# A nanobody against muscle fatty acid-binding protein

The target was muscle fatty acid-binding protein from Elateroidea.

Target sequence: MALDAFLGKKYKLESSENFDEYLKAIGVNIMLRKVANTASPVVELTKSGDQYTISSVTTFRTIVVSFKDGVEFETDTVDGRKVKSTITVDGTTLHEVQKDASGKEHTIDRLFSENEIKMVLKYDDIVCIRIYKSQ

Starting nanobody, numbered sequentially along the chain: QVQLQESGGGLVQAGGSLRLSCAASGNVNSNTVLGWYRQAPGKEREFVAGIGRGITWYADSVKGRFTISRDNAKNTVYLQMNSLKPEDTAVYYCAAAHVDTGEQYWGQGTQVTVSS

Here is the predicted structure of the unmutated complex.
Amino acid sequence: MALDAFLGKKYKLESSENFDEYLKAIGVNIMLRKVANTASPVVELTKSGDQYTISSVTTFRTIVVSFKDGVEFETDTVDGRKVKSTITVDGTTLHEVQKDASGKEHTIDRLFSENEIKMVLKYDDIVCIRIYKSQ
Amino acid sequence: QVQLQESGGGLVQAGGSLRLSCAASGNVNSNTVLGWYRQAPGKEREFVAGIGRGITWYADSVKGRFTISRDNAKNTVYLQMNSLKPEDTAVYYCAAAHVDTGEQYWGQGTQVTVSS
Repeated sequence: MALDAFLGKKYKLESSENFDEYLKAIGVNIMLRKVANTASPVVELTKSGDQYTISSVTTFRTIVVSFKDGVEFETDTVDGRKVKSTITVDGTTLHEVQKDASGKEHTIDRLFSENEIKMVLKYDDIVCIRIYKSQ
Repeated sequence: QVQLQESGGGLVQAGGSLRLSCAASGNVNSNTVLGWYRQAPGKEREFVAGIGRGITWYADSVKGRFTISRDNAKNTVYLQMNSLKPEDTAVYYCAAAHVDTGEQYWGQGTQVTVSS
């Protein structure tokens, strides 16, 4: 699997565009957005059997998401709301679709390379780009 | 499971100062961010200032005039308001958020009235 070349590598957030706008649009209150916008998460992808795990670690919390390719699962937004998510593996890209309780969709694409992860989050007209660099 | 009690509001002349206090009780820990919002009559509630893990944030309209601080031992947050203007007249609400769960809590509010 092409993605396996990047398992166990750690990537730290280096740049972020429109993240506050994205969080506001999905309904995250300002105090949580201020904390989220100050965080510089370190992201790691691991795999055990057919199960992938994405971890995102900050000084305030660790978020862990485990999934199988194409299998829907439940997870939390940054403000603790439950959403249904499906992540599919496409070469070195993870494509995520999340559906909230109202049925609205968000997409999160994670493009892995040796030196970086490019994360593209989309909701309505808003495109948020976050660049994580390998450590 | 967080209760918030504001105090220190009142009537003050323009140019004056006032210090608000918010006592937090219940499940308060190092992951609890505290802050202040305000709501003037006929307006939406707006963010004023916040403090979390030693980092502070301010709305542009109060930057340089207001200072937020926190006494972790007493679980109390303070808002020092200097150079007050009639536009600062509002009900001031204490707020809390747990950064690890996203849970949010509100106080009952304290009135601040700035007269010219």

All structures and binding changes described here were computed by a predictive model, not measured.

## CDR3 and the target's Leu32 and Arg61

The Ala95→Thr, Gly102→Met variant was predicted to leave the complex about as stable as before. In CDR3, Thr95 pressed against target Met31, and Met102 reached target Leu32, Arg61, Asp79 and Gly80. Contacts lost by the binder's Tyr37 and Gln104 may have offset these gains, and the starting design remained the incumbent.

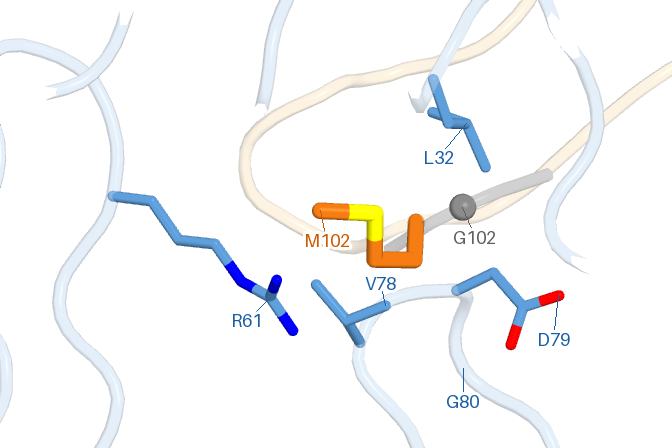
Gly102→Met is shown with the old side chain gray, the new one orange, and target residues including Leu32, Arg61 and Asp79 blue. Throughout, dashed lines are the polar contacts of just the one model drawn; only those that persist from model to model count as bonds in the text.

For His98→Asp, Val99→Ile and Gly102→Ala, the computed verdict was an impaired binder. Val99 had rested against target Val35 and hydrogen-bonded through its backbone to target Arg61. The variant could not be placed reliably, so contacts offered no explanation.

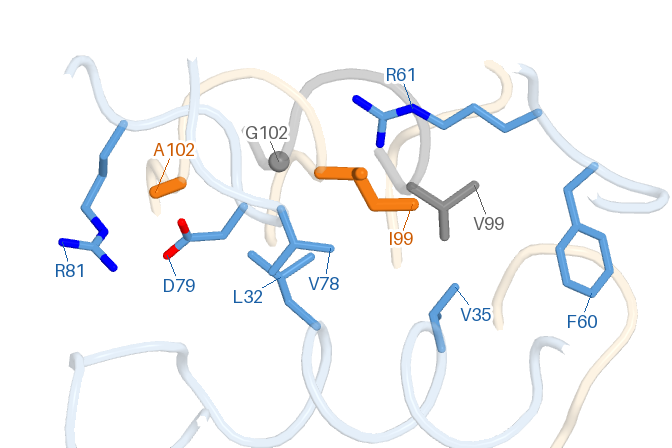
Val99→Ile and Gly102→Ala are shown with target Leu32, Val35, Phe60 and Arg61.

With Gly35→Asn, Val99→Ile and Gly102→Leu applied, binding was expected to be maintained. Both enlarged CDR3 side chains met target Leu32, and Ile99 also reached target Phe60. However, the backbone bond from position 99 disappeared, as did packing by the binder's Tyr37 and Ala97. Extra hydrophobic bulk apparently traded one contact for another, and the incumbent stayed.

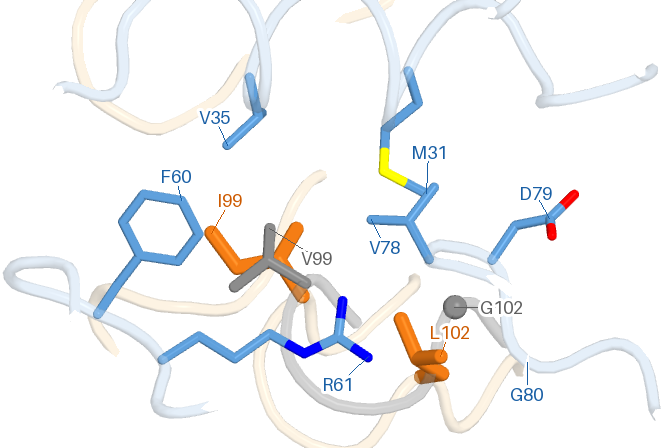
Val99→Ile and Gly102→Leu are shown with target Val35, Phe60, Arg61 and Asp79.

According to the prediction, the Val99→Asn, Gly102→Phe variant bound far worse than the incumbent. No dependable pose emerged. A polar amide may have been a poor substitute for valine beside target Val35, although the bulky phenylalanine could also have contributed.

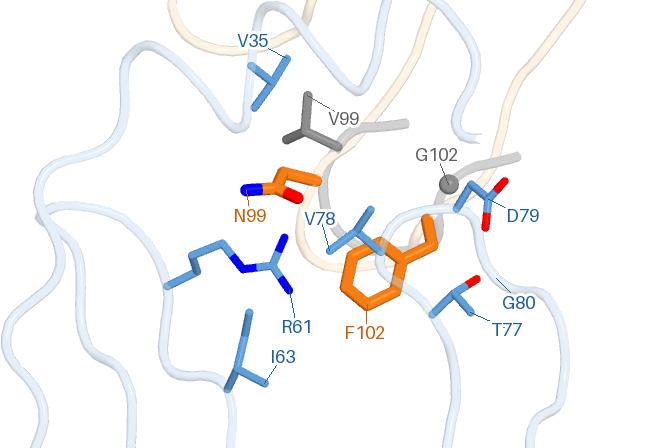
Val99→Asn and Gly102→Phe are shown with target Val35, Arg61 and Asp79.

Under Arg53→Glu, Asp100→Lys, Thr101→Ile and Gly102→Ala, modelled binding was worse. Arg53 had lain against target Phe60, and Asp100 near target Arg61. Both charges were reversed, and lysine might have repelled that arginine, but the pose was too uncertain to tell.

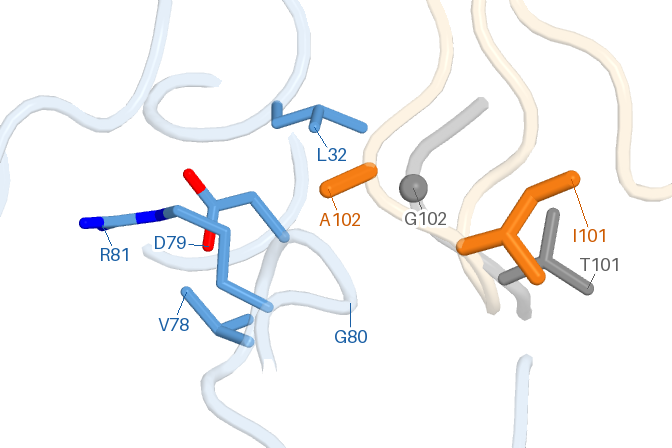
Gly102→Ala and Thr101→Ile are laid onto the incumbent's pose near target Asp79, Gly80 and Arg81.

## CDR2 and the target's Val35 and Phe60

Leu34→Met with Gly52→Tyr was predicted to stabilize the complex, and this variant became the incumbent. Met34, like the leucine, only grazed target Met31. Tyr52 lay against target Val35 and Phe60, where glycine had made no lasting contact. New hydrogen bonds also joined binder Asn31, Asp100 and Thr101 to target Phe60, Arg61 and Gly80, respectively. An aromatic ring covering a hydrophobic patch was a plausible explanation, though neither mutation was tested alone.

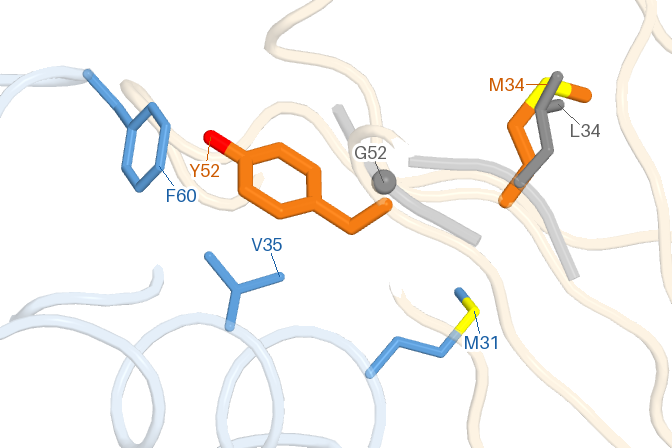
Gly52→Tyr and Leu34→Met are shown with target Met31, Val35 and Phe60.

## The loops around the target's Ile30 helix

For Ala97→Gly, His98→Phe and Gln104→Glu, the prediction was a poorer binder than the incumbent. The pose shifted, with Glu104 hydrogen-bonding to the backbone of target Ile30 and the Phe98 backbone to target Asn29. Position 97 no longer packed against target Leu32, and binder Asn31 and Arg53 lost their hold on target Phe60. These losses may have outweighed the new bonds.

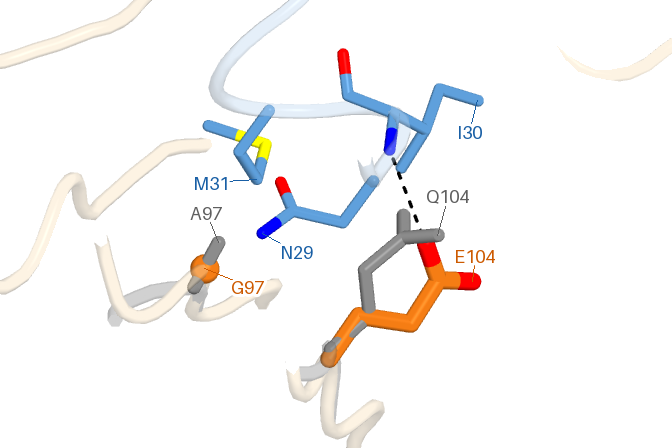
Gln104→Glu and Ala97→Gly are shown near target Asn29, Ile30 and Met31, with the old binder laid onto the new pose.

With Val33→Ile, Tyr52→Asp, Ala96→Leu and Asp100→Ser applied, predicted binding was greatly reduced. The model found no reliable placement. Putting a carboxylate where tyrosine had covered target Val35 and Phe60 was one possible cause among several.

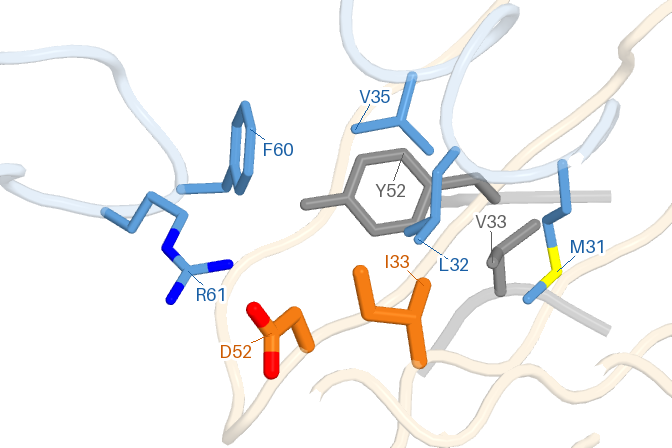
Val33→Ile and Tyr52→Asp are shown with target Met31, Val35 and Phe60.

The Ala97→Gly, Asp100→Gly, Gln104→Glu variant was predicted to bind far better than the incumbent, and replaced it. The pose shifted, and Glu104 again bonded to the backbone of target Ile30, at the start of a helix, where free amide groups generally welcome a carboxylate. Position 100 exchanged its bond to target Arg61 for a backbone-to-backbone bond with target Asp79.

The earlier variant with Gly97 and Glu104 had differed only in carrying Phe98 and Asp100. Glycine's flexibility, or the removal of a negative charge near target Asp79, may have let the loop settle this time.

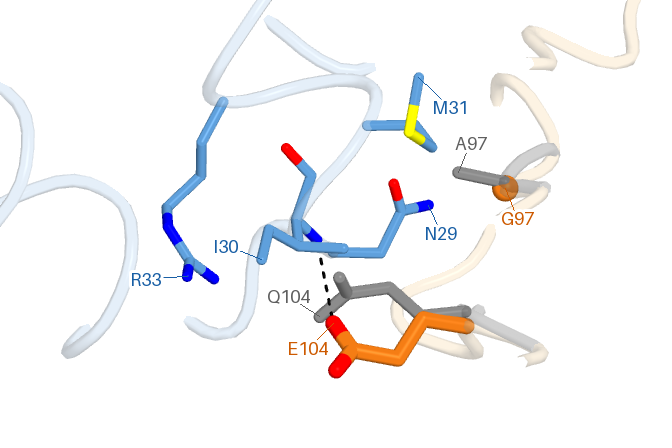
Gln104→Glu and Ala97→Gly are shown near target Asn29, Ile30, Met31 and Arg33, with the old binder laid onto the new pose.

Under the binder mutations Asn29→Asp, Arg53→Thr and Glu103→Ser, computed binding was essentially unaffected, and the incumbent stayed. Asp29 made no steady contact, and Thr53 only brushed target Phe60. Position 103 kept its bond to the target's Asn29, probably because that bond used the binder's backbone.

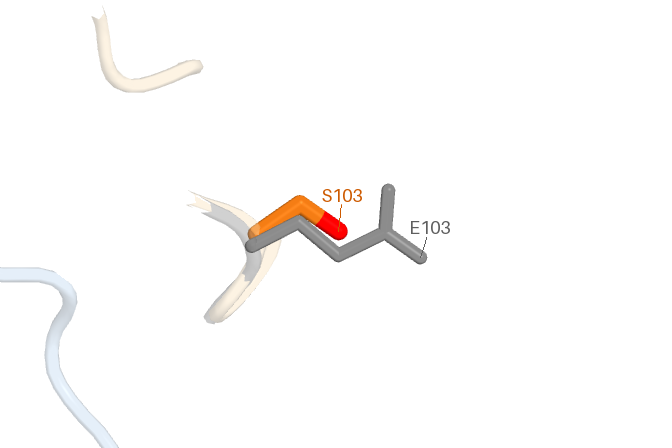
Glu103→Ser is shown with no target residue close enough to be drawn.

## The target's Val35–Thr38 face and neighbouring loops

Trp57→Ser with Gly102→Tyr was predicted to destabilize the complex severely. The tryptophan had spanned target Lys34, Val35, Thr38 and Phe60 and hydrogen-bonded to Thr38, whereas serine retained only packing against Thr38. Tyr102 reached target Gly27, but binder Glu103 lost its bond to target Asn29. Removal of the broad indole surface was the likelier cause.

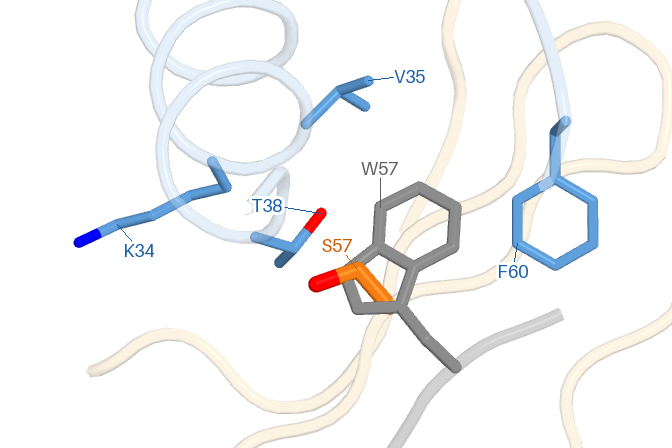
Trp57→Ser is shown with target Lys34, Val35, Thr38 and Phe60.

For Val33→Ile, Ile55→Arg and Gly100→Ser, the modelled verdict was a strongly impaired binder. Ile33, although larger, lost contact with target Leu32. Arg55 left target Thr59 and Phe60 for Thr38, and Ser100 lacked the backbone bond to target Asp79. All three CDRs gave something up, so no single mutation could be blamed.

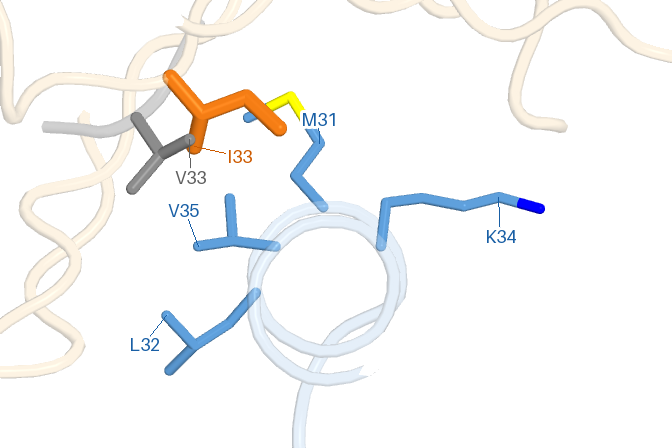
Val33→Ile is shown with target Met31, Leu32, Lys34 and Val35.

With Tyr52→Ser, Gly100→Ser and Glu103→Asn applied, binding was expected to fall sharply. No trustworthy pose was available to explain this. Tyr52 had only skimmed target Phe60 in the incumbent, so disturbance of the bond between Gly100 and target Asp79 may have mattered as much as losing the ring.

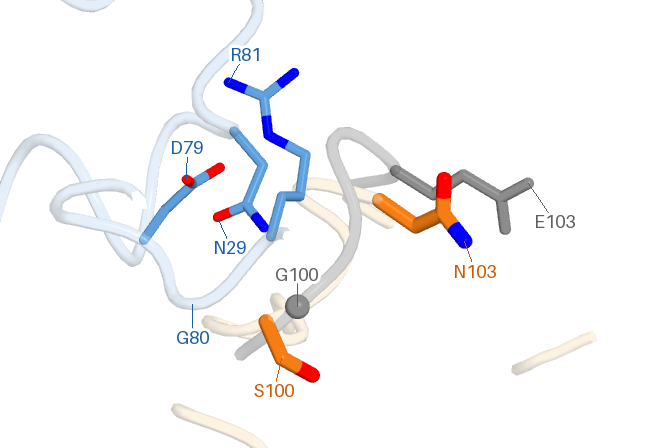
Gly100→Ser and Glu103→Asn are laid onto the incumbent's pose near target Asn29, Asp79 and Gly80.

According to the prediction, the variant with Arg53→Thr, Ile55→Val, His98→Phe and Gly102→Asn bound better than the incumbent, and all four mutations were carried forward. Thr53 hydrogen-bonded to the backbone of target Phe60, Val55 stayed against that residue, and Tyr52 regained target Val35. Phe98 preserved the backbone bond to target Asn29, while Asn102 made only glancing contacts.

Thr53 had appeared earlier without this bond or any gain, so its value seemed to depend on its neighbours. The tolerance of Phe98 also suggested that Gly100 had been important to the earlier large improvement.

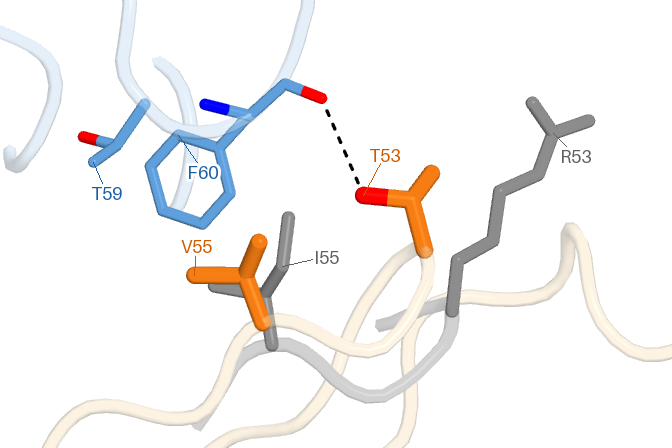
Ile55→Val and Arg53→Thr are shown with target Thr59 and Phe60.

Under Tyr52→Ser, Gly100→Leu, Thr101→Ser and Glu103→Val, predicted binding was far worse. The variant lacked both the ring that had covered target Val35 and Phe60 and the glycine that had bonded to target Asp79. Either loss could have mattered, but its placement was too doubtful to separate them.

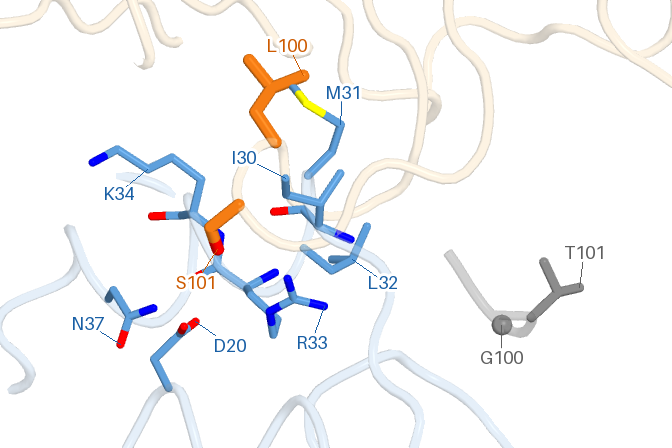
Gly100→Leu and Thr101→Ser are laid onto the incumbent's pose, with target Ile30, Met31, Leu32 and Arg33 drawn.

The Val33→Leu, Val55→Leu, Thr101→Val variant was modelled as associating far less readily than the incumbent. Both leucines kept the valines' partners, yet binder Thr53 lost its bond to target Phe60, and Trp57 no longer packed against target Thr38 and Phe60. The longer side chains may have pushed their neighbours out of a close fit, though an effect of Val101 could not be excluded.

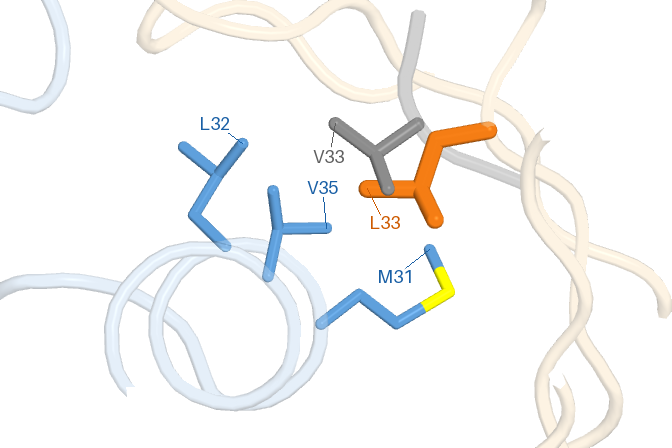
Val33→Leu is shown with target Met31, Leu32 and Val35.

## The whole interface

The best design carried Leu34→Met, Gly52→Tyr, Arg53→Thr, Ile55→Val, Ala97→Gly, His98→Phe, Asp100→Gly, Gly102→Asn and Gln104→Glu. It was predicted to bind far better than the starting nanobody, with a confidently modelled interface.

Final sequence: QVQLQESGGGLVQAGGSLRLSCAASGNVNSNTVMGWYRQAPGKEREFVAGIYTGVTWYADSVKGRFTISRDNAKNTVYLQMNSLKPEDTAVYYCAAGFVGTNEEYWGQGTQVTVSS

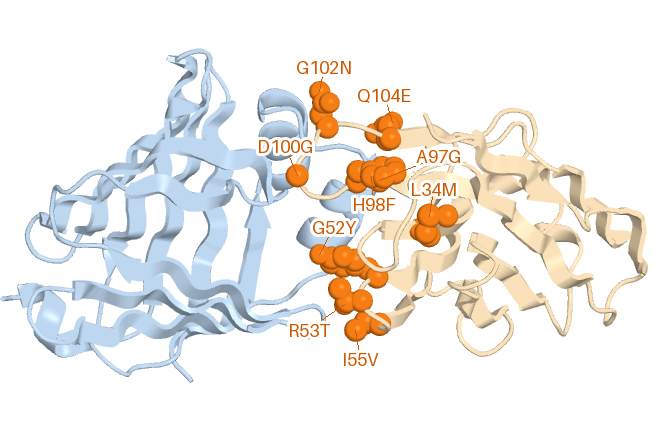
The final complex is shown with the target pale blue, the binder pale orange, and side chains that differ from the start as orange spheres.

The predictions favored a close hydrophobic fit over the target's Ile30, Met31, Leu32, Val35 and Phe60. The binder supplied it with aromatic rings at 52 and 57, compact valines at 33, 55 and 99, and framework support from Tyr37 and Trp106. Hydrogen bonds bordered this patch: Thr53 and Glu104 reached the target's backbone, the binder's backbone at 98 and 103 held target Asn29, and Gly100 met target Asp79.

The predictions disfavored variants that enlarged Val33, placed leucine or arginine at 55, put small polar residues at 52 or 57, or replaced Gly100. No variant with a bulky residue at 102 brought a gain. Because mutations always came in groups, these preferences remained inferences about individual positions.